# Fitting a minibinder to a DUF1801 domain-containing protein

The target, from Desulfotomaculum sp.: MYTKLIIDTLETLNTFDQIVVQIDQISSELRGRYMIFKARVLLLDGTNLRIYRAWKDGLEVVYNYYWLDQNNQLIIGWDNSHEVKGISTSPHHKHMGKQNIRVASDEITLANILNVIRDKILKS

The starting binder, 87 residues long: MSDFEKIKKIVPKYFPGDDELSKYIEKFEKKTNDGDLREKLYPLLERIAKKFGKNKSKRSKRLFKQFIKAILLIAELIVKENKKKKK

Predicted structure:
Amino acid sequence: MYTKLIIDTLETLNTFDQIVVQIDQISSELRGRYMIFKARVLLLDGTNLRIYRAWKDGLEVVYNYYWLDQNNQLIIGWDNSHEVKGISTSPHHKHMGKQNIRVASDEITLANILNVIRDKILKS
Amino acid sequence: MSDFEKIKKIVPKYFPGDDELSKYIEKFEKKTNDGDLREKLYPLLERIAKKFGKNKSKRSKRLFKQFIKAILLIAELIVKENKKKKK
């Protein structure tokens, strides 16, 4: 069952507790062979991370990790839900800034993404 | 001592007299009266409690409560999922 996959998500957030202030808006849904997990993570600098993960048969098929500022405007969004023409890592890509510019992304795990966020928060 | 009994002792040990945490643990027990479900979730709860129990700051206590809330929601989803399989 998908219990282990959700536990892995929570354990990953636990390893980044240095920057995590609050985890809320937690939901999960089982749709046939798909398992969906969502959460919102409030971060040390007042920004937040919206998490969406979906698994089919134990394999992650979709992720959306959207890092938002204090006004809920996009800082960086990591996404694999759509093919993006001209990007070498497609369907993996990230959205940069308010203009939603799509670029290549090698950060494809929650741990990678949290490393990026942590580094940026701690530099401030 | 069972893993369940260990968990019941961890919260009072690290957060004595915390009525809110005690209330969440009580809800966890009520929702996980299925022994198999308790065994699946206890290793995670134990690791989280040990990590946050050494740091008694308000932030550490809040994070521990948030993780317990997340675990309770997972327990509800598992119970709901098991009922669907029986139908």

The site combines a helical stretch of the target, from Y2 to I19, with the mostly extended chain from V20 to L30 and the strand residues M35 and F37. Binder helix 3 lies along the helical stretch, while helix 4 contacts both parts.

All structures and changes in binding here are computed, not measured. Each trial modifies the best binder so far, the working design.

## Trial 1: K40Q, L73I

K40 on helix 3 grazes target I7, and L73 on helix 4 rests on target I26. Against the target, the variant is predicted to perform far better than the start, and becomes the working design. Q40 packs on target T3, I73 keeps the I26 contact, and binder L44 gains target L10. Closer seating may explain the gain, though neither swap is isolated.

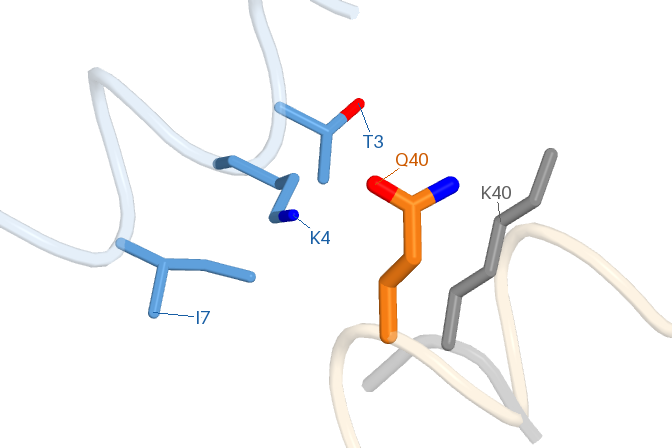
K40Q near target T3, K4 and I7, with the old side chain gray, the new one orange and the target blue. Dashes in these pictures mark polar contacts in a single prediction; only those that persist from model to model count as bonds in the text.

## Trial 2: L37A, I71P, I73H, E81D

L37 and I71 brush target T3 and L10 respectively; I73 contacts target I26, and E81 target E29, L30 and M35. In the model, this binder badly underperforms the working design. No reliable pose emerges. Proline within helix 4 is one suspect, since it breaks helical hydrogen bonding.

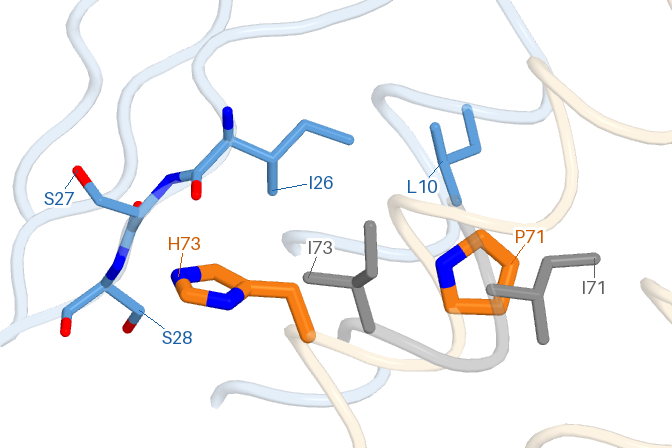
I73H and I71P, overlaid on the earlier pose, near target L10 and I26.

## Trial 3: A70N, E81M

A70 only skims target L10 and I26, while E81 lies against target E29, L30 and M35. The variant is dropped, with much weaker predicted binding. It finds no dependable placement, so contacts cannot tell us why.

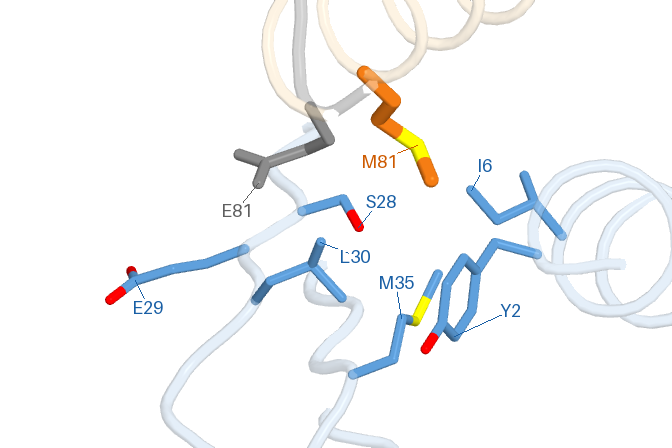
E81M near target S28, E29, L30 and M35.

## Trial 4: A70N, I78L

The small A70 is swapped again, now alongside I78, which rests on target T3. According to the prediction, binding is far worse. N70 reaches target I23 and I26 and L78 keeps T3, but binder K51 and R59 lose hydrogen bonds to target N14 and V20. Perhaps the larger residue shifts the helices in these surroundings.

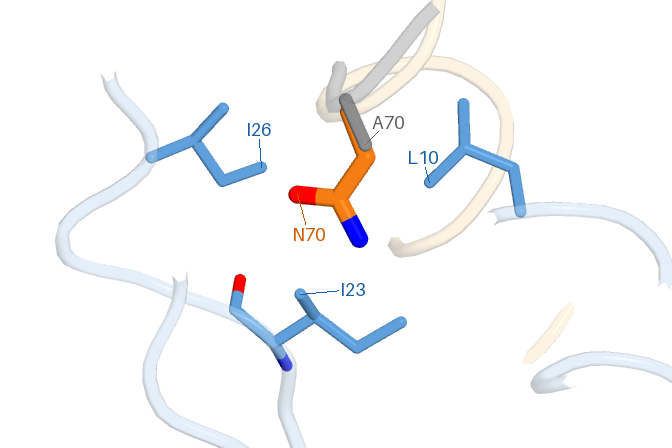
A70N among target L10, I23 and I26.

## Trial 5: R59K, L63F, Q66M, A70E

R59 hydrogen-bonds to the backbone of target D17, Q18 and V20, and Q66 to that of I23. L63 contacts target V20, and A70 skims L10 and I26. The modelled interface is plausibly much less stable, with no convincing pose. Lysine offers fewer hydrogen-bond donors than arginine and methionine's side chain none, which may contribute.

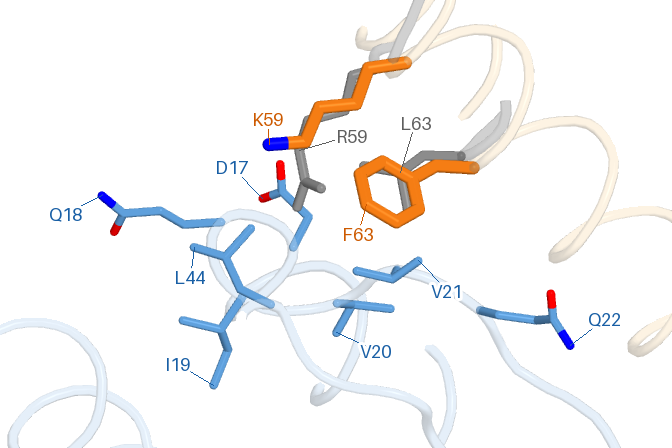
R59K and L63F, overlaid on the earlier pose, near target D17 to Q22.

## Trial 6: L41F, L44F

Both leucines sit on helix 3, L41 against target I7 and L44 against I7, L10 and E11. With the phenylalanines in place, the binder is expected to bind better, and both are carried forward. F41 adds target T3, F44 keeps the same partners, and binder Q40 now hydrogen-bonds to T3. The rings probably cover this largely nonpolar helix face more fully.

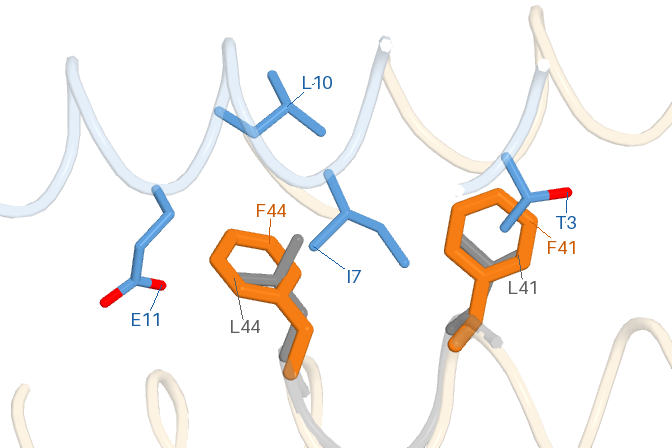
L44F and L41F against target T3, I7, L10 and E11.

## Trial 7: R47M, E81M

R47 forms a salt bridge with target E11, and E81 rests on target L30. The variant's predicted performance falls far below the working design's. M81 adds target Y2, but M47 hardly reaches E11 or N14. Losing the charge pair is the likeliest cost.

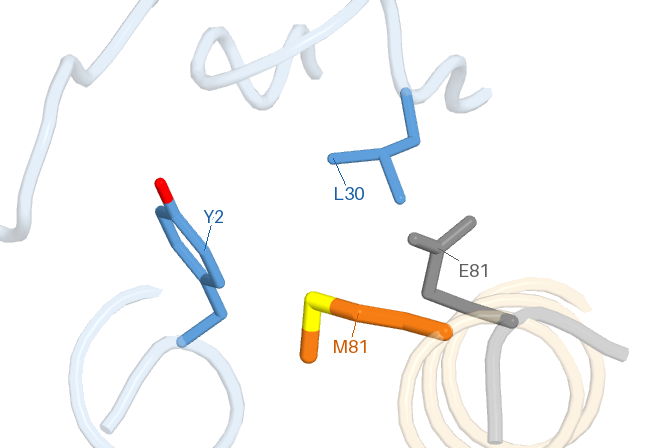
E81M beside target Y2 and L30.

## Trial 8: F67M, A70N, I74L, E81M

All four lie on helix 4. F67 contacts target L10, L13, N14 and I23; A70 touches L10 and I26; I74 meets I6 and M35; and E81 meets L30. This binder outperforms the working design in the calculation, and replaces it.

M67 retains only target L10, while N70 hydrogen-bonds to the target I23 backbone and binder Q66 gains a bond to that of V21. L74 nestles among target I6, L10, I26 and F37, and M81 spans S28 to L30.

A70N and E81M were predicted to fare badly together in trial 3, so context evidently matters. Removing the ring at 67 may let asparagine settle against the strand, but no single swap can be credited.

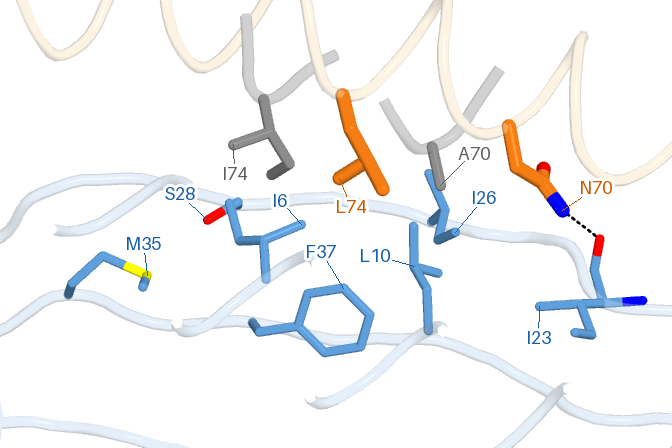
I74L and A70N near target I6, L10, I23, I26 and F37.

## Trial 9: R59K, L63M, N70H, M81Y

R59 and N70 both bond to target backbone, L63 grazes target D17, V20 and V21, and M81 covers S28 to L30. Predicted binding is far worse, so the variant is discarded. No pose is trustworthy; disturbing two backbone anchors at once could be responsible.

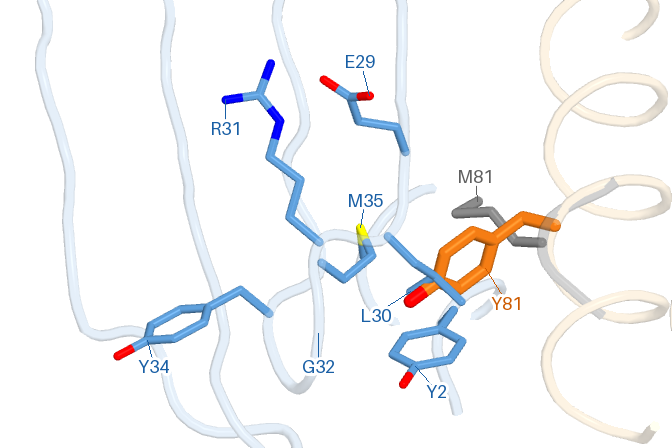
M81Y, overlaid on the earlier pose, near target Y2, L30 and M35.

## Trial 10: L77Q, I78L

L77 lies on target S27, and I78 on target T3 and I6. The prediction has the variant binding about as well as the working design, which stays. Q77 adds hydrogen bonds to target S28, including its backbone, and L78 keeps both partners. The new bonds may merely repay the cost of taking those polar groups out of water.

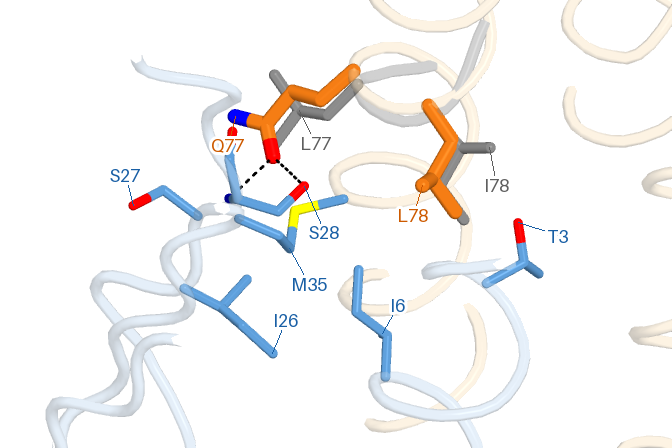
I78L and L77Q near target T3, I6, S27 and S28.

## Trial 11: Q40G, F52L, R59E, Q66L

Q40 contacts target T3, and F52 target N14 and D17. R59 and Q66 bond to the target backbone between D17 and I23. The resulting interface is computed to be far less stable, and the pose is uncertain. Neither glutamate nor leucine can replace those side-chain donors, and E59 might also repel target D17.

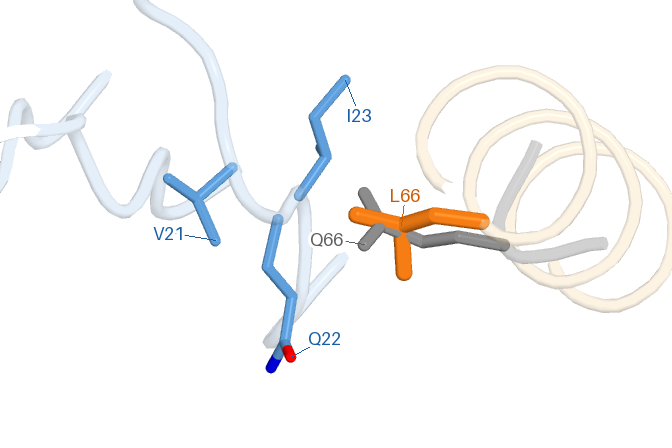
Q66L beside target V21, Q22 and I23.

## Trial 12: L37K, N70M

L37 packs against target T3, while N70 bonds to the target I23 backbone and touches I26. With these swaps, expected binding is much weaker. K37 scarcely meets T3. M70 reaches target L10, L13, I23, I26 and F37, yet its backbone bond is gone, as is binder Q66's bond to target V21. Extra nonpolar contact apparently does not make up for these losses.

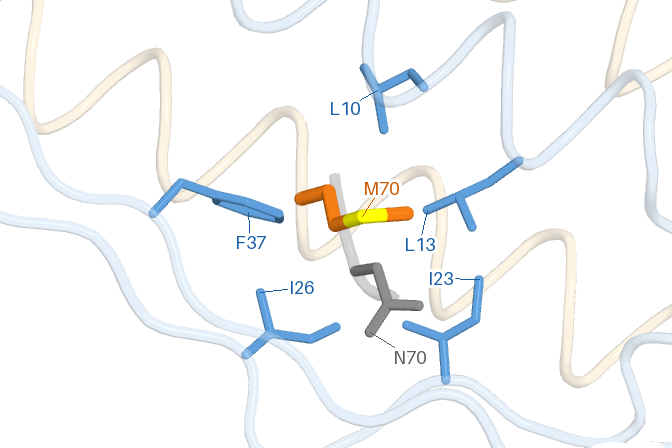
N70M among target L10, L13, I23, I26 and F37.

## Trial 13: F52H, L74K

F52 rests on target N14 and D17, and L74 fills the patch formed by target I6, L10, I26 and F37. The modelled variant performs far worse than the working design. H52 hydrogen-bonds to target N14 and K74 to S28, but binder R59, Q66 and N70 each lose a backbone bond. A charge in that hydrophobic patch plausibly unseats helix 4.

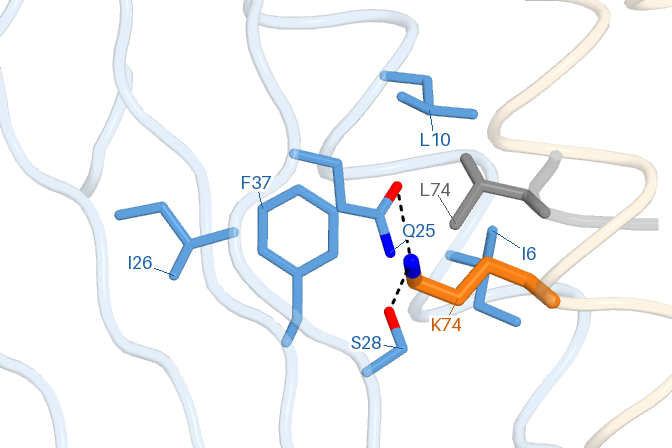
L74K near target I6, L10, I26, S28 and F37.

## Trial 14: F41M, I48L, Q66L, I78L

F41 covers target T3 and I7, I48 brushes N14, and I78 meets T3 and I6. Q66 bonds to the backbone of target V21 and I23. The binder is predicted to underperform by a wide margin, and has no settled pose. Losing the glutamine's bonds is one candidate cause.

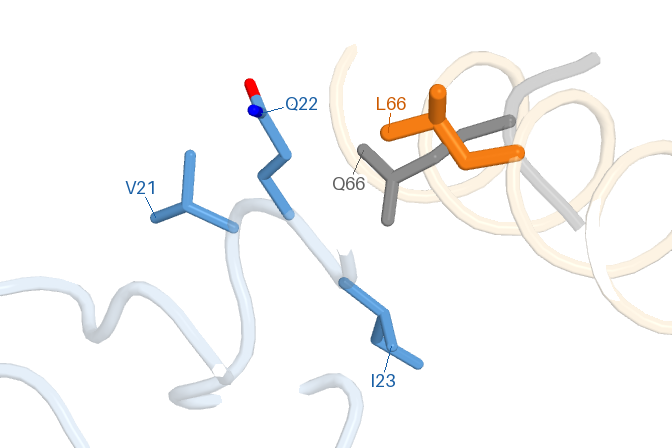
Q66L next to target V21, Q22 and I23.

## Trial 15: N55K, L77Q

N55 on helix 3 has no lasting target contact, and L77 lies on target S27. The calculation shows no real gain or loss, so the working design stands. K55 forms a salt bridge with target D17, and Q77 again bonds to S28. Binder K51 already pairs with D17, so a second lysine may add little.

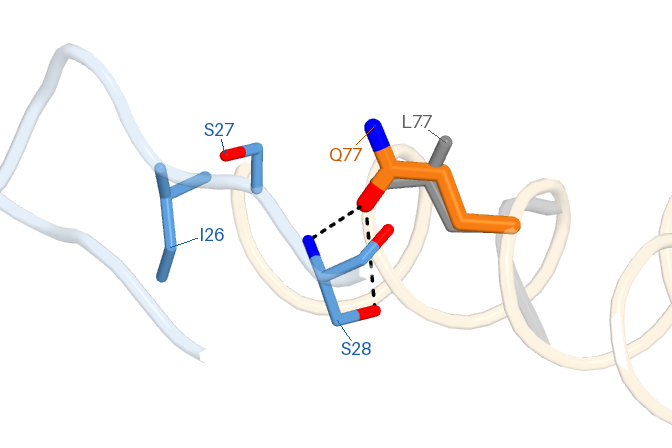
L77Q beside target I26, S27 and S28.

## Trial 16: L63T, K85I

Both contacts are glancing: L63 with target D17, V20 and V21, and K85 with target Y2 and L30. By the prediction, the variant binds far worse and lacks a credible pose. Such light contacts do not explain this, though both incoming residues are beta-branched and could weaken the helix.

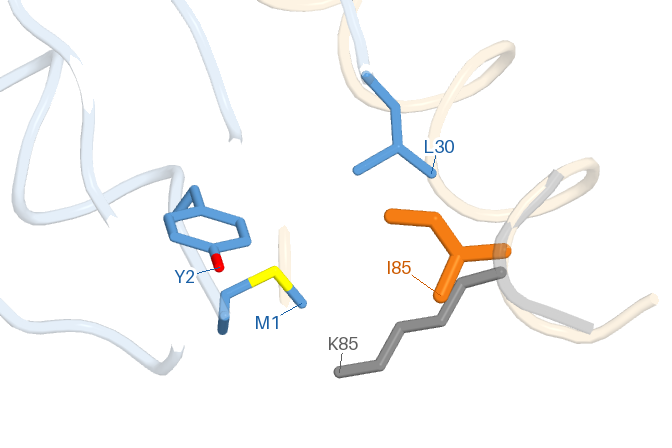
K85I near target M1, Y2 and L30.

## Trial 17: F41K, R59L

F41 packs against target T3 and I7, and R59 holds the backbone of target D17, Q18 and V20. The predicted interface is much less stable, with no well-defined pose. Either swap could be at fault: one puts charge on a nonpolar contact, and the other removes hydrogen-bond donors.

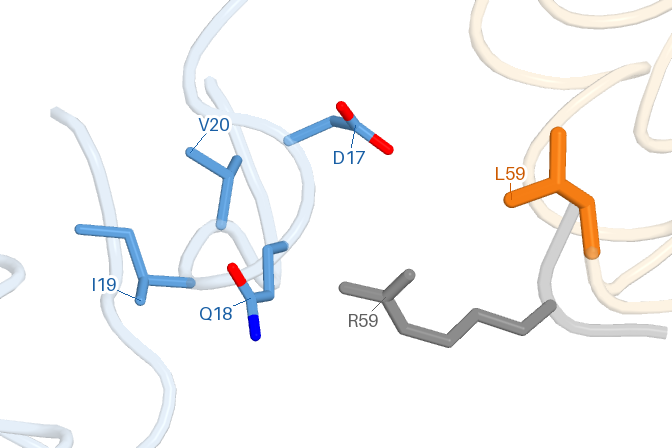
R59L, overlaid on the earlier pose, near target D17 to V20.

## Trial 18: F44M, R59F, Q66L, L77A

F44 covers target I7, L10 and E11, R59 and Q66 grip the target backbone, and L77 touches target S27. With these four replaced, the model expects far poorer binding and cannot place the binder reliably. Stripping out two polar anchors while shrinking two packing residues probably leaves too little to hold it.

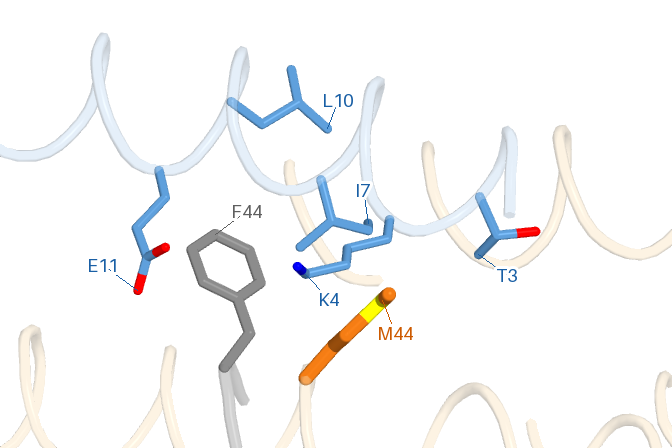
F44M near target I7, L10 and E11.

## What this target wants

The best design overall comes from trial 8 and carries K40Q, L41F, L44F, F67M, A70N, L73I, I74L and E81M. It is predicted to bind far better than the start, with a confidently modelled interface.

Its sequence: MSDFEKIKKIVPKYFPGDDELSKYIEKFEKKTNDGDLREQFYPFLERIAKKFGKNKSKRSKRLFKQMIKNILILAELIVKMNKKKKK

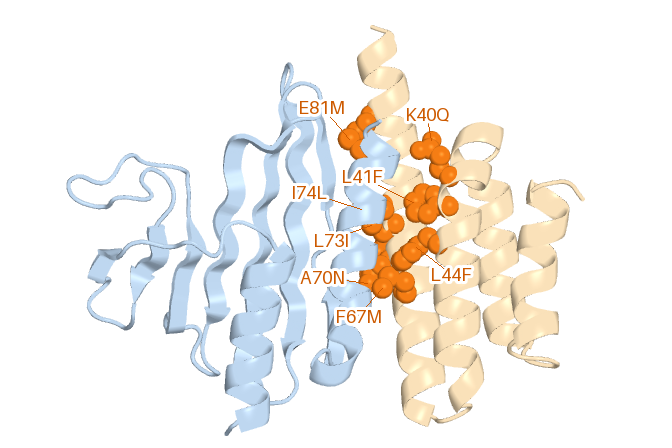
The final complex, with the target pale blue, the binder pale orange and changed side chains as orange spheres.

The predictions favor hydrophobic cover for the target's first helix and the patch beside it. That means aromatic rings at binder 41 and 44 over target I7 and its neighbors, and leucine at 74 among target I6, L10, I26 and F37. Binder M67, I73, I78 and M81 extend this surface.

They also favor side chains that hydrogen-bond to the target's exposed backbone: R59 at target D17, Q18 and V20, Q66 at V21 and I23, and N70 at I23, provided its neighbors suit it. Binder R47 and K51 supply positive charges for target E11 and D17.

The modelling argues against replacing R59 or Q66, trading N70 for a bulkier residue, neutralizing R47, putting lysine at 41 or 74, or placing proline in helix 4. Extra polar contacts from 55 and 77 bring no clear predicted gain. Because swaps always came in groups, these preferences are inferences from combinations.